Engineer: The target is a bacterial beta-ketoacyl-[acyl-carrier-protein] synthase III C-terminal domain-containing protein: MAGREVFKNAVRTMAQAASRALERAGLTADQVDLLVPHQANIRIIEATASHAHIPMERVYVNVDRYGNTSSASIPVALDEARRTGRLQSGMNVLLVTFGAGFTWGAAVLTW

The starting design is a 76-residue minibinder: QPETPEEIVEKAEEEYEKLKKSGKKPVIKVLIVGDDPESEATKELAASVIRAKYGRRKKVALEFSDKGEIILKFYN

This is the structural model for those sequences.
Amino acid sequence: MAGREVFKNAVRTMAQAASRALERAGLTADQVDLLVPHQANIRIIEATASHAHIPMERVYVNVDRYGNTSSASIPVALDEARRTGRLQSGMNVLLVTFGAGFTWGAAVLTW
Amino acid sequence: QPETPEEIVEKAEEEYEKLKKSGKKPVIKVLIVGDDPESEATKELAASVIRAKYGRRKKVALEFSDKGEIILKFYN
Repeated sequence: MAGREVFKNAVRTMAQAASRALERAGLTADQVDLLVPHQANIRIIEATASHAHIPMERVYVNVDRYGNTSSASIPVALDEARRTGRLQSGMNVLLVTFGAGFTWGAAVLTW
Repeated sequence: QPETPEEIVEKAEEEYEKLKKSGKKPVIKVLIVGDDPESEATKELAASVIRAKYGRRKKVALEFSDKGEIILKFYN
């Protein structure tokens, strides 16, 4: 029960933060070239992307490269995406995270 | 030993007054939307943005919007 409620709240909160960050940047979801989420849980990632209207092909997921989520850090994911060509100059990047104590954040930047 | 998100954010806050006095204009602005600018997630996200592309090559200042949201400003 409690774990399922935490999951639902995290997805809703991150999707709302993503939408607000896009609105403040003057962008729509279809203008997002890459969503880079905190990589802790693939089910949260999928649900958040769905609620933010971003297709999974535009979501950076690195759990399959490491077999387990070994890189939970957004800076590591961004550096990997840059080095592999997935993230290039001029792309609109949406970042979403949540943390301890039910905290959350989102940001939009043009790379 | 790597800097904590708190240390990174604090350094950016300290740079604000210097960069404001310089008269330089930022080349990049990033808004951080979160539950609370003092929360762990908000600070980690701000630190992540600072580390990722611009922090090593540009000076960064941190200020707050009129709604209390974090604004990161990057300068050449």

Where do they meet?

Analyst: The binder's first strand pairs with the target's strand at Trp104 and Ala106, beside target Arg20 and Arg24. Its second helix lies across the target's sheet, reaching Pro75 and Trp111. Structures and binding effects here are model predictions, so experiments might disagree.

Engineer: Each trial mutates the best binder so far, the reference. Binder Leu31 rests on target Arg24, Ile32 grazes Ala106 and Ala107, and Ser48 meets Ile74 and Pro75. Does L31D+I32F+S48E make a weaker binder?

Analyst: Yes, far weaker in prediction, with no reliable docking. Placing charges at two packing positions may be costly.

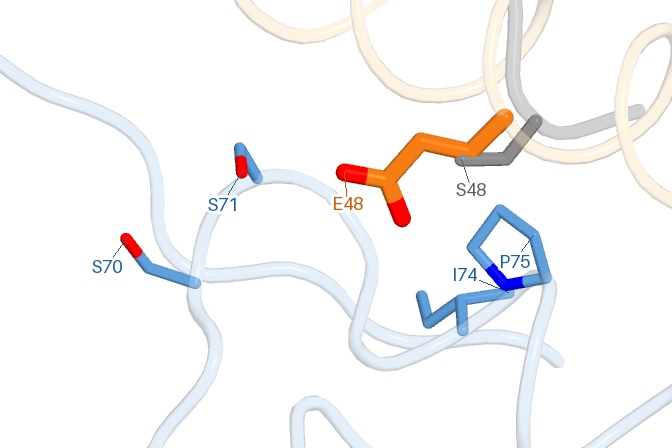
S48E near target Ile74 and Pro75, with the old side chain gray, the new one orange and target residues blue. These views use one predicted model apiece and draw its polar contacts as dashes; the discussion ignores those that don't recur across predictions.

Engineer: Binder Arg51 grazes target Pro75. Might L31Q+I32T+R51K, changing it and the same strand pair, bind more poorly?

Analyst: Yes, much poorer binding is expected, again without a dependable complex. The pairing strand may need its hydrophobic side chains.

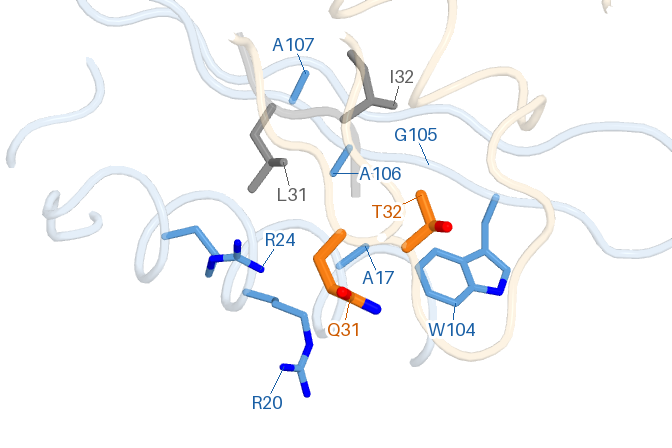
L31Q+I32T overlaid on the reference's pose, near target Arg24, Ala106 and Ala107.

Engineer: Binder Asp35 hydrogen-bonds to target Trp104, Ala52 touches Leu78 and Trp111, and Lys53 bonds to Trp111's backbone. Is D35Y+A52Y+K53V expected to increase affinity?

Analyst: No; a large decrease is expected, and no convincing arrangement emerges. The tyrosines may crowd the interface, while valine cannot replace lysine's side-chain bond.

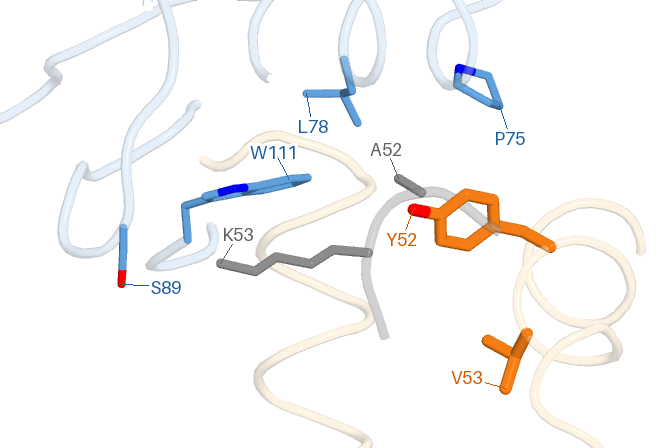
A52Y+K53V overlaid on the reference's pose, near target Leu78 and Trp111.

Engineer: Binder Gly34 skims target Trp104 and Gly105; Arg56 has no lasting contact. Which way does G34S+R56E shift affinity?

Analyst: Upward; affinity likely rises, making this the reference. Ser34 hydrogen-bonds to target Trp104's backbone and binder Val33 gains packing on that residue, perhaps securing the strand. Glu56 has no stable partner here.

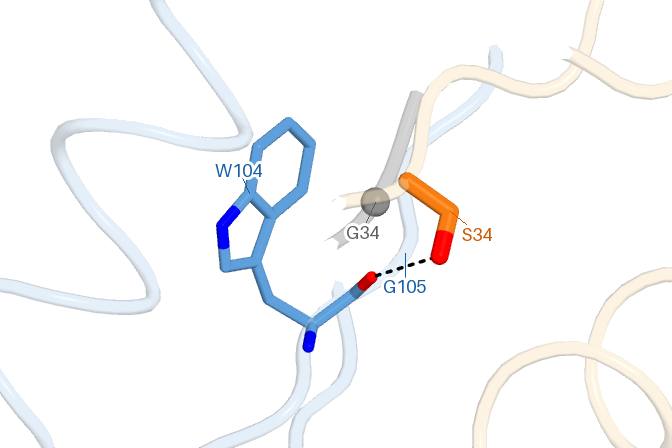
G34S beside target Trp104 and Gly105.

Engineer: Binder Val33 touches target Arg20, Ala21, Arg24, Trp104 and Ala106, Ser34 has that bond, and Glu44 brushes Ser71. Is binding impaired by V33S+S34M+E44Y?

Analyst: Yes, severely in the model. Tyr44 reaches target Ile74, Pro75 and Thr97, but positions 33 and 34 disengage and the binder shifts. Valine's nonpolar packing probably helped hold the strand.

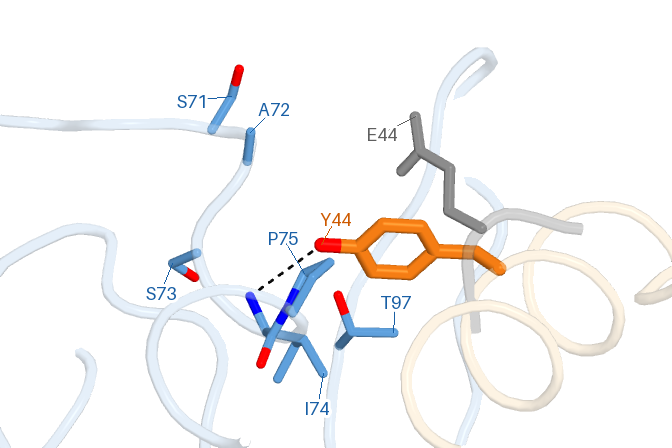
E44Y near target Ile74, Pro75 and Thr97.

Engineer: Binder Leu45 covers target Leu95, Thr97, Gly105 and Ala106, while Lys53 now bonds to Thr110's backbone. Any penalty from L45M+K53V?

Analyst: Yes, a predicted penalty. Met45 misses target Leu95, Val53 packs on Trp111 without bonding, and binder residues 34 and 35 lose their bonds to Trp104. Either mutation could be responsible.

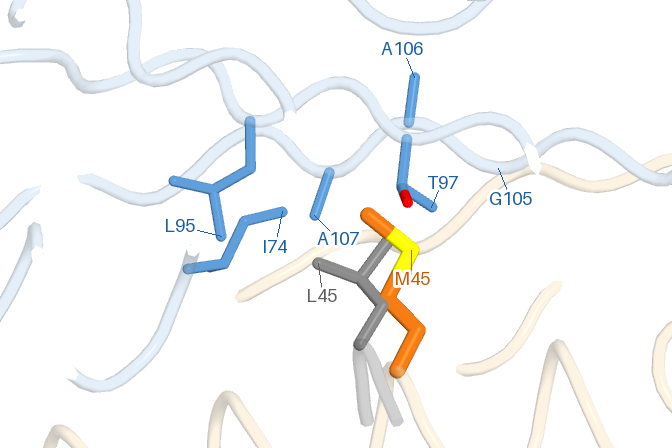
L45M facing target Leu95, Thr97, Gly105 and Ala106.

Engineer: Binder Ala41 touches target Phe98; Gln1 and Gly55 have no regular contacts. Does Q1G+A41V+G55A weaken binding?

Analyst: Not weaker; predicted stronger, in fact, so it becomes the reference. Val41 reaches target Thr97, Phe98, Gly99 and Trp104, plausibly filling space alanine left empty. Ala55 makes no contact but may steady its helix.

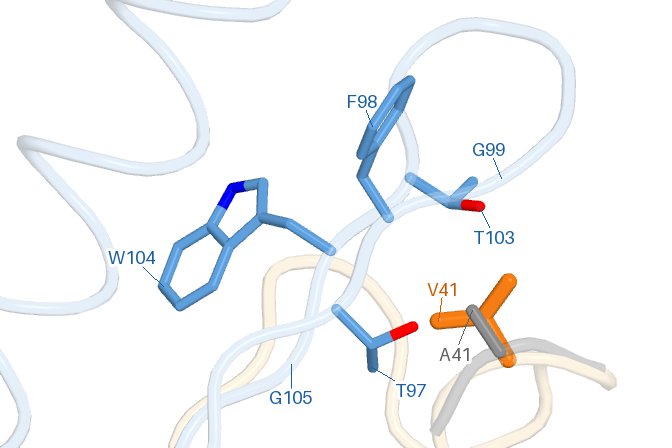
A41V among target Thr97, Phe98, Gly99 and Trp104.

Engineer: Binder Asp35 bonds twice to target Trp104, Ser48 meets Ile74 and Pro75, and Lys67 sits near the like charges of Arg20 and Arg24. Might D35I+S48Y+K67Q bind more poorly?

Analyst: Yes, far poorer binding is expected. Ile35 keeps the backbone pairing but lacks the side-chain bond, and Tyr48 loses target Ile74. Binder Val33 and Val41 also lose packing. Any relief of repulsion by Gln67 seems insufficient.

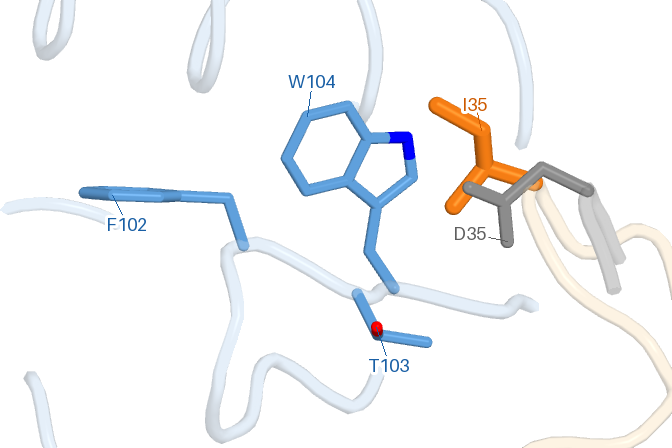
D35I beside target Thr103 and Trp104.

Engineer: Binder Val30 skims target residues 107 to 109, and Val49 rests on Leu109. Should V30A+V49I increase affinity?

Analyst: Yes, an increase is expected, and both carry forward. Ala30 takes over target Leu109, Ile49 meets Leu95, and binder Leu31 gains a backbone bond to target Val108. The smaller residue 30 may let the strands close together.

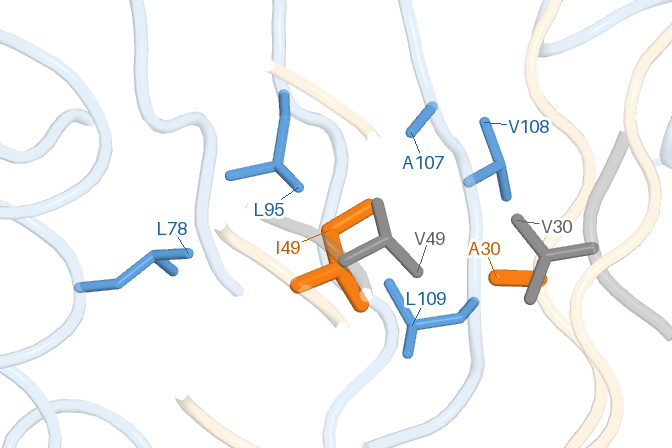
V30A+V49I near target Leu95, Val108 and Leu109.

Engineer: Binder Val33 retains its contacts, while Ser34 and Thr42 only brush target Trp104 at this stage. Which way does V33M+S34I+T42V move affinity?

Analyst: Downward; affinity likely drops sharply. Met33 loses packing on target Ala106, while Ile34 and Val42 add nothing. Binder Asp35's backbone pairing and Lys53's bond disappear, suggesting that extra bulk disturbs the strand's fit.

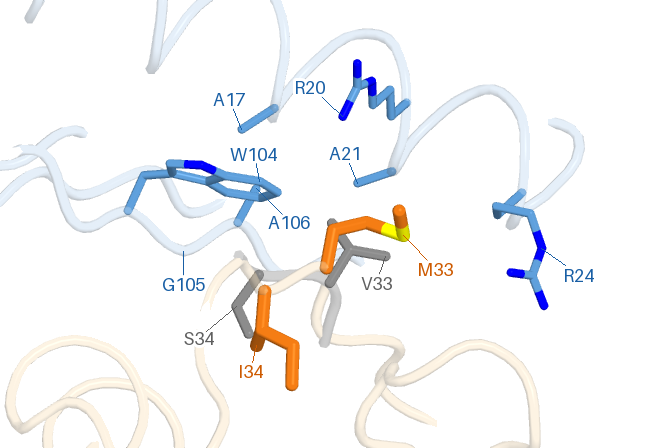
V33M+S34I near target Arg20, Trp104 and Ala106.

Engineer: Binder Ile28 grazes target residues 109 to 111. Glu56 now forms a salt bridge with target Arg82 and hydrogen-bonds to Trp111. Is binding impaired by I28V+E56L?

Analyst: Yes, impaired in prediction. Val28 stays marginal. Leu56 packs against both partners but cannot make either polar interaction, and binder Lys53's bond goes too. This corner seems to want polar groups.

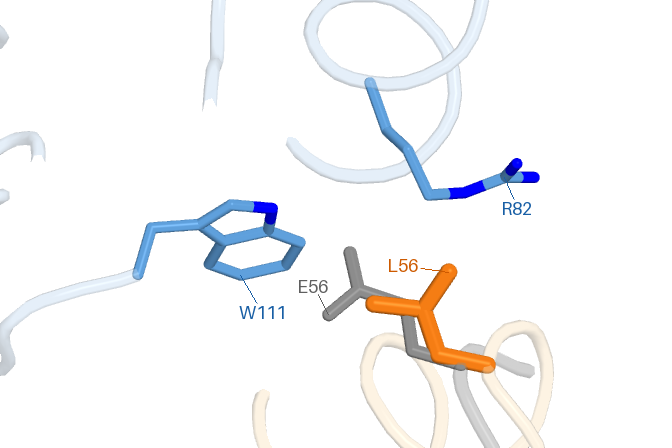
E56L beside target Arg82 and Trp111.

Engineer: Binder Leu31 touches target Arg24 and pairs with Val108, Ala55 brushes Arg82, and Lys67 remains near Arg24. Any penalty from L31A+A55L+K67Q?

Analyst: Yes, a computed penalty. Leu55 gains packing on target Arg82 and Gln67 loses contact. Ala31 still touches Arg24 but no longer pairs with Val108, so leucine may help seat the strand.

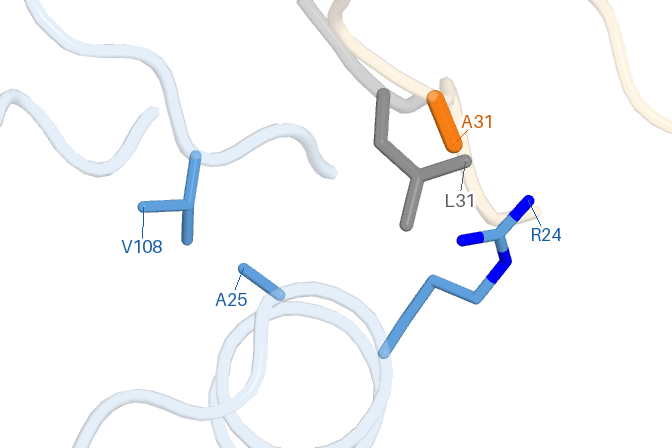
L31A near target Arg24 and Val108.

Engineer: Binder Ile28 and Ile32 touch the target's strand lightly, and Asp35 holds target Trp104. Does I28H+I32S+D35A make a weaker binder?

Analyst: Yes, much weaker in the model. His28 only grazes target Trp111, and Ala35 loses both Trp104 bonds. Ser32 replaces binder Leu31 in pairing with target Val108, suggesting the strand has slipped.

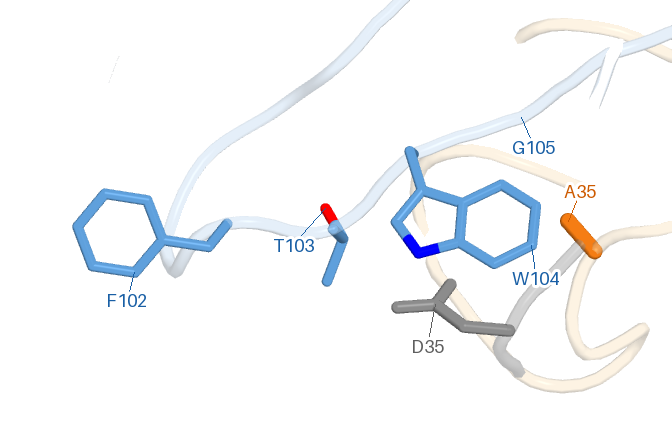
D35A near target Thr103, Trp104 and Gly105.

Engineer: Binder Leu45 spans target Leu95, Thr97 and residues 105 to 107; Asp35 and Lys53 bond to Trp104 and Trp111. Might D35I+L45N+K53L bind more poorly?

Analyst: Yes, far poorer binding is expected, with no trustworthy placement. Two side chains lose their hydrogen-bonding groups while a polar amide replaces the central leucine, and each could contribute.

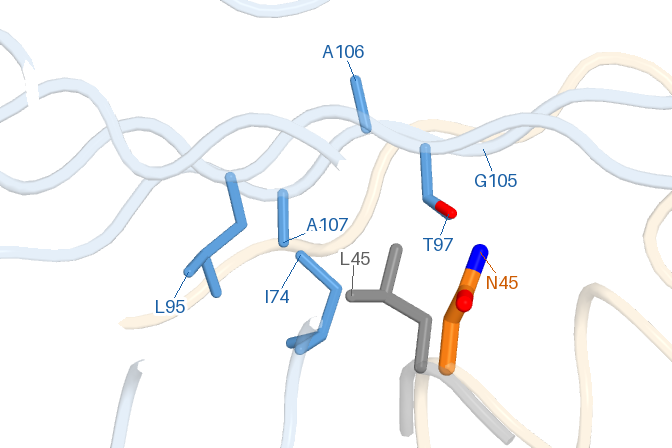
L45N overlaid on the reference's pose, near target Leu95, Thr97 and Ala107.

Engineer: Binder Val9 and Glu13, in the first helix, and Tyr54, in the second, make no sustained target contact. Is V9F+E13K+Y54R expected to increase affinity?

Analyst: Yes, an increase is expected, giving a new reference. None of the three engages the target. Binder Val41 picks up target Thr103, but the contacts hardly explain the gain.

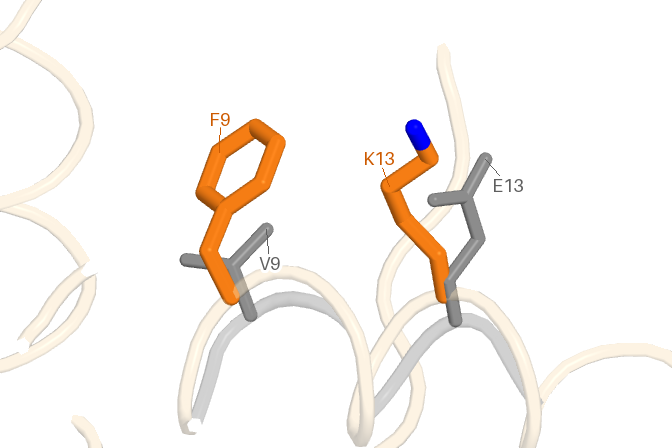
V9F+E13K, with no target residue close enough to draw.

Engineer: Binder Ala30 rests on target Leu109, and Lys53 packs on and bonds to Trp111. Which way does A30M+K53R shift affinity?

Analyst: Downward; affinity likely drops steeply. Met30 still meets target Leu109, but Arg53 merely skims Trp111. Binder Leu31's backbone bond and Glu56's salt bridge vanish. Both larger side chains may fit badly, even with the charge preserved.

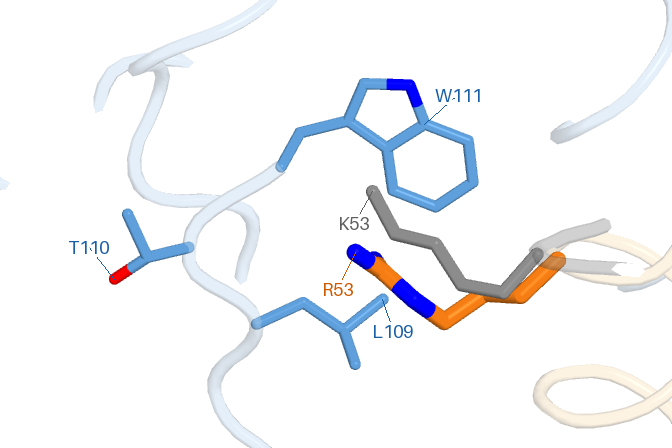
K53R near target Thr110 and Trp111.

Engineer: Which design comes out best?

Analyst: The reference carrying Q1G+V9F+E13K+V30A+G34S+A41V+V49I+Y54R+G55A+R56E, with a confidently modelled interface and far better predicted binding than the start: GPETPEEIFEKAKEEYEKLKKSGKKPVIKALIVSDDPESEVTKELAASIIRAKRAERKKVALEFSDKGEIILKFYN

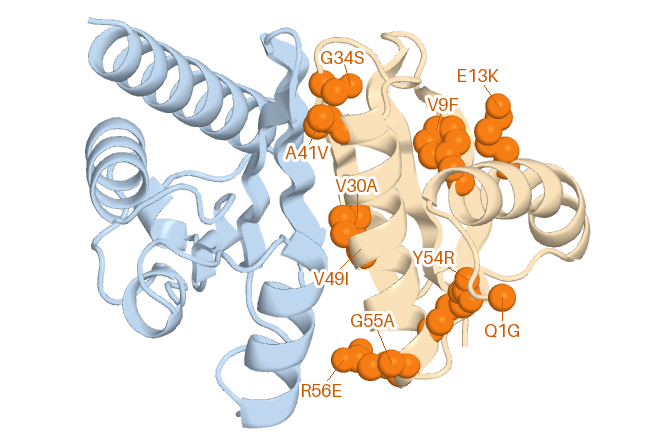
The whole complex, target pale blue and binder pale orange, with side chains changed from the start as orange spheres.

Engineer: What does this target want from a binder?

Analyst: The predictions favor a strand that pairs through binder residues 31, 33 and 35 with target Val108, Ala106 and Trp104. They prefer small residues at 30 and 34, hydrophobic Leu31, Ile32 and Val33, and Asp35 for its extra hydrogen bond.

On the binder's helix, they favor aliphatic Val41, Leu45 and Ile49 over the target's sheet, with compact Ser48 and Ala52. Binder Lys53 and Glu56 supply polar links to target Trp111 and Arg82, and binder Glu69 complements target Arg24.

The predictions argue against added bulk at binder positions 30, 33 and 34, polar replacements at 31 to 33 or 45, and nonpolar ones at 35, 53 or 56. Since mutations always come in groups here, each single-position preference remains an inference.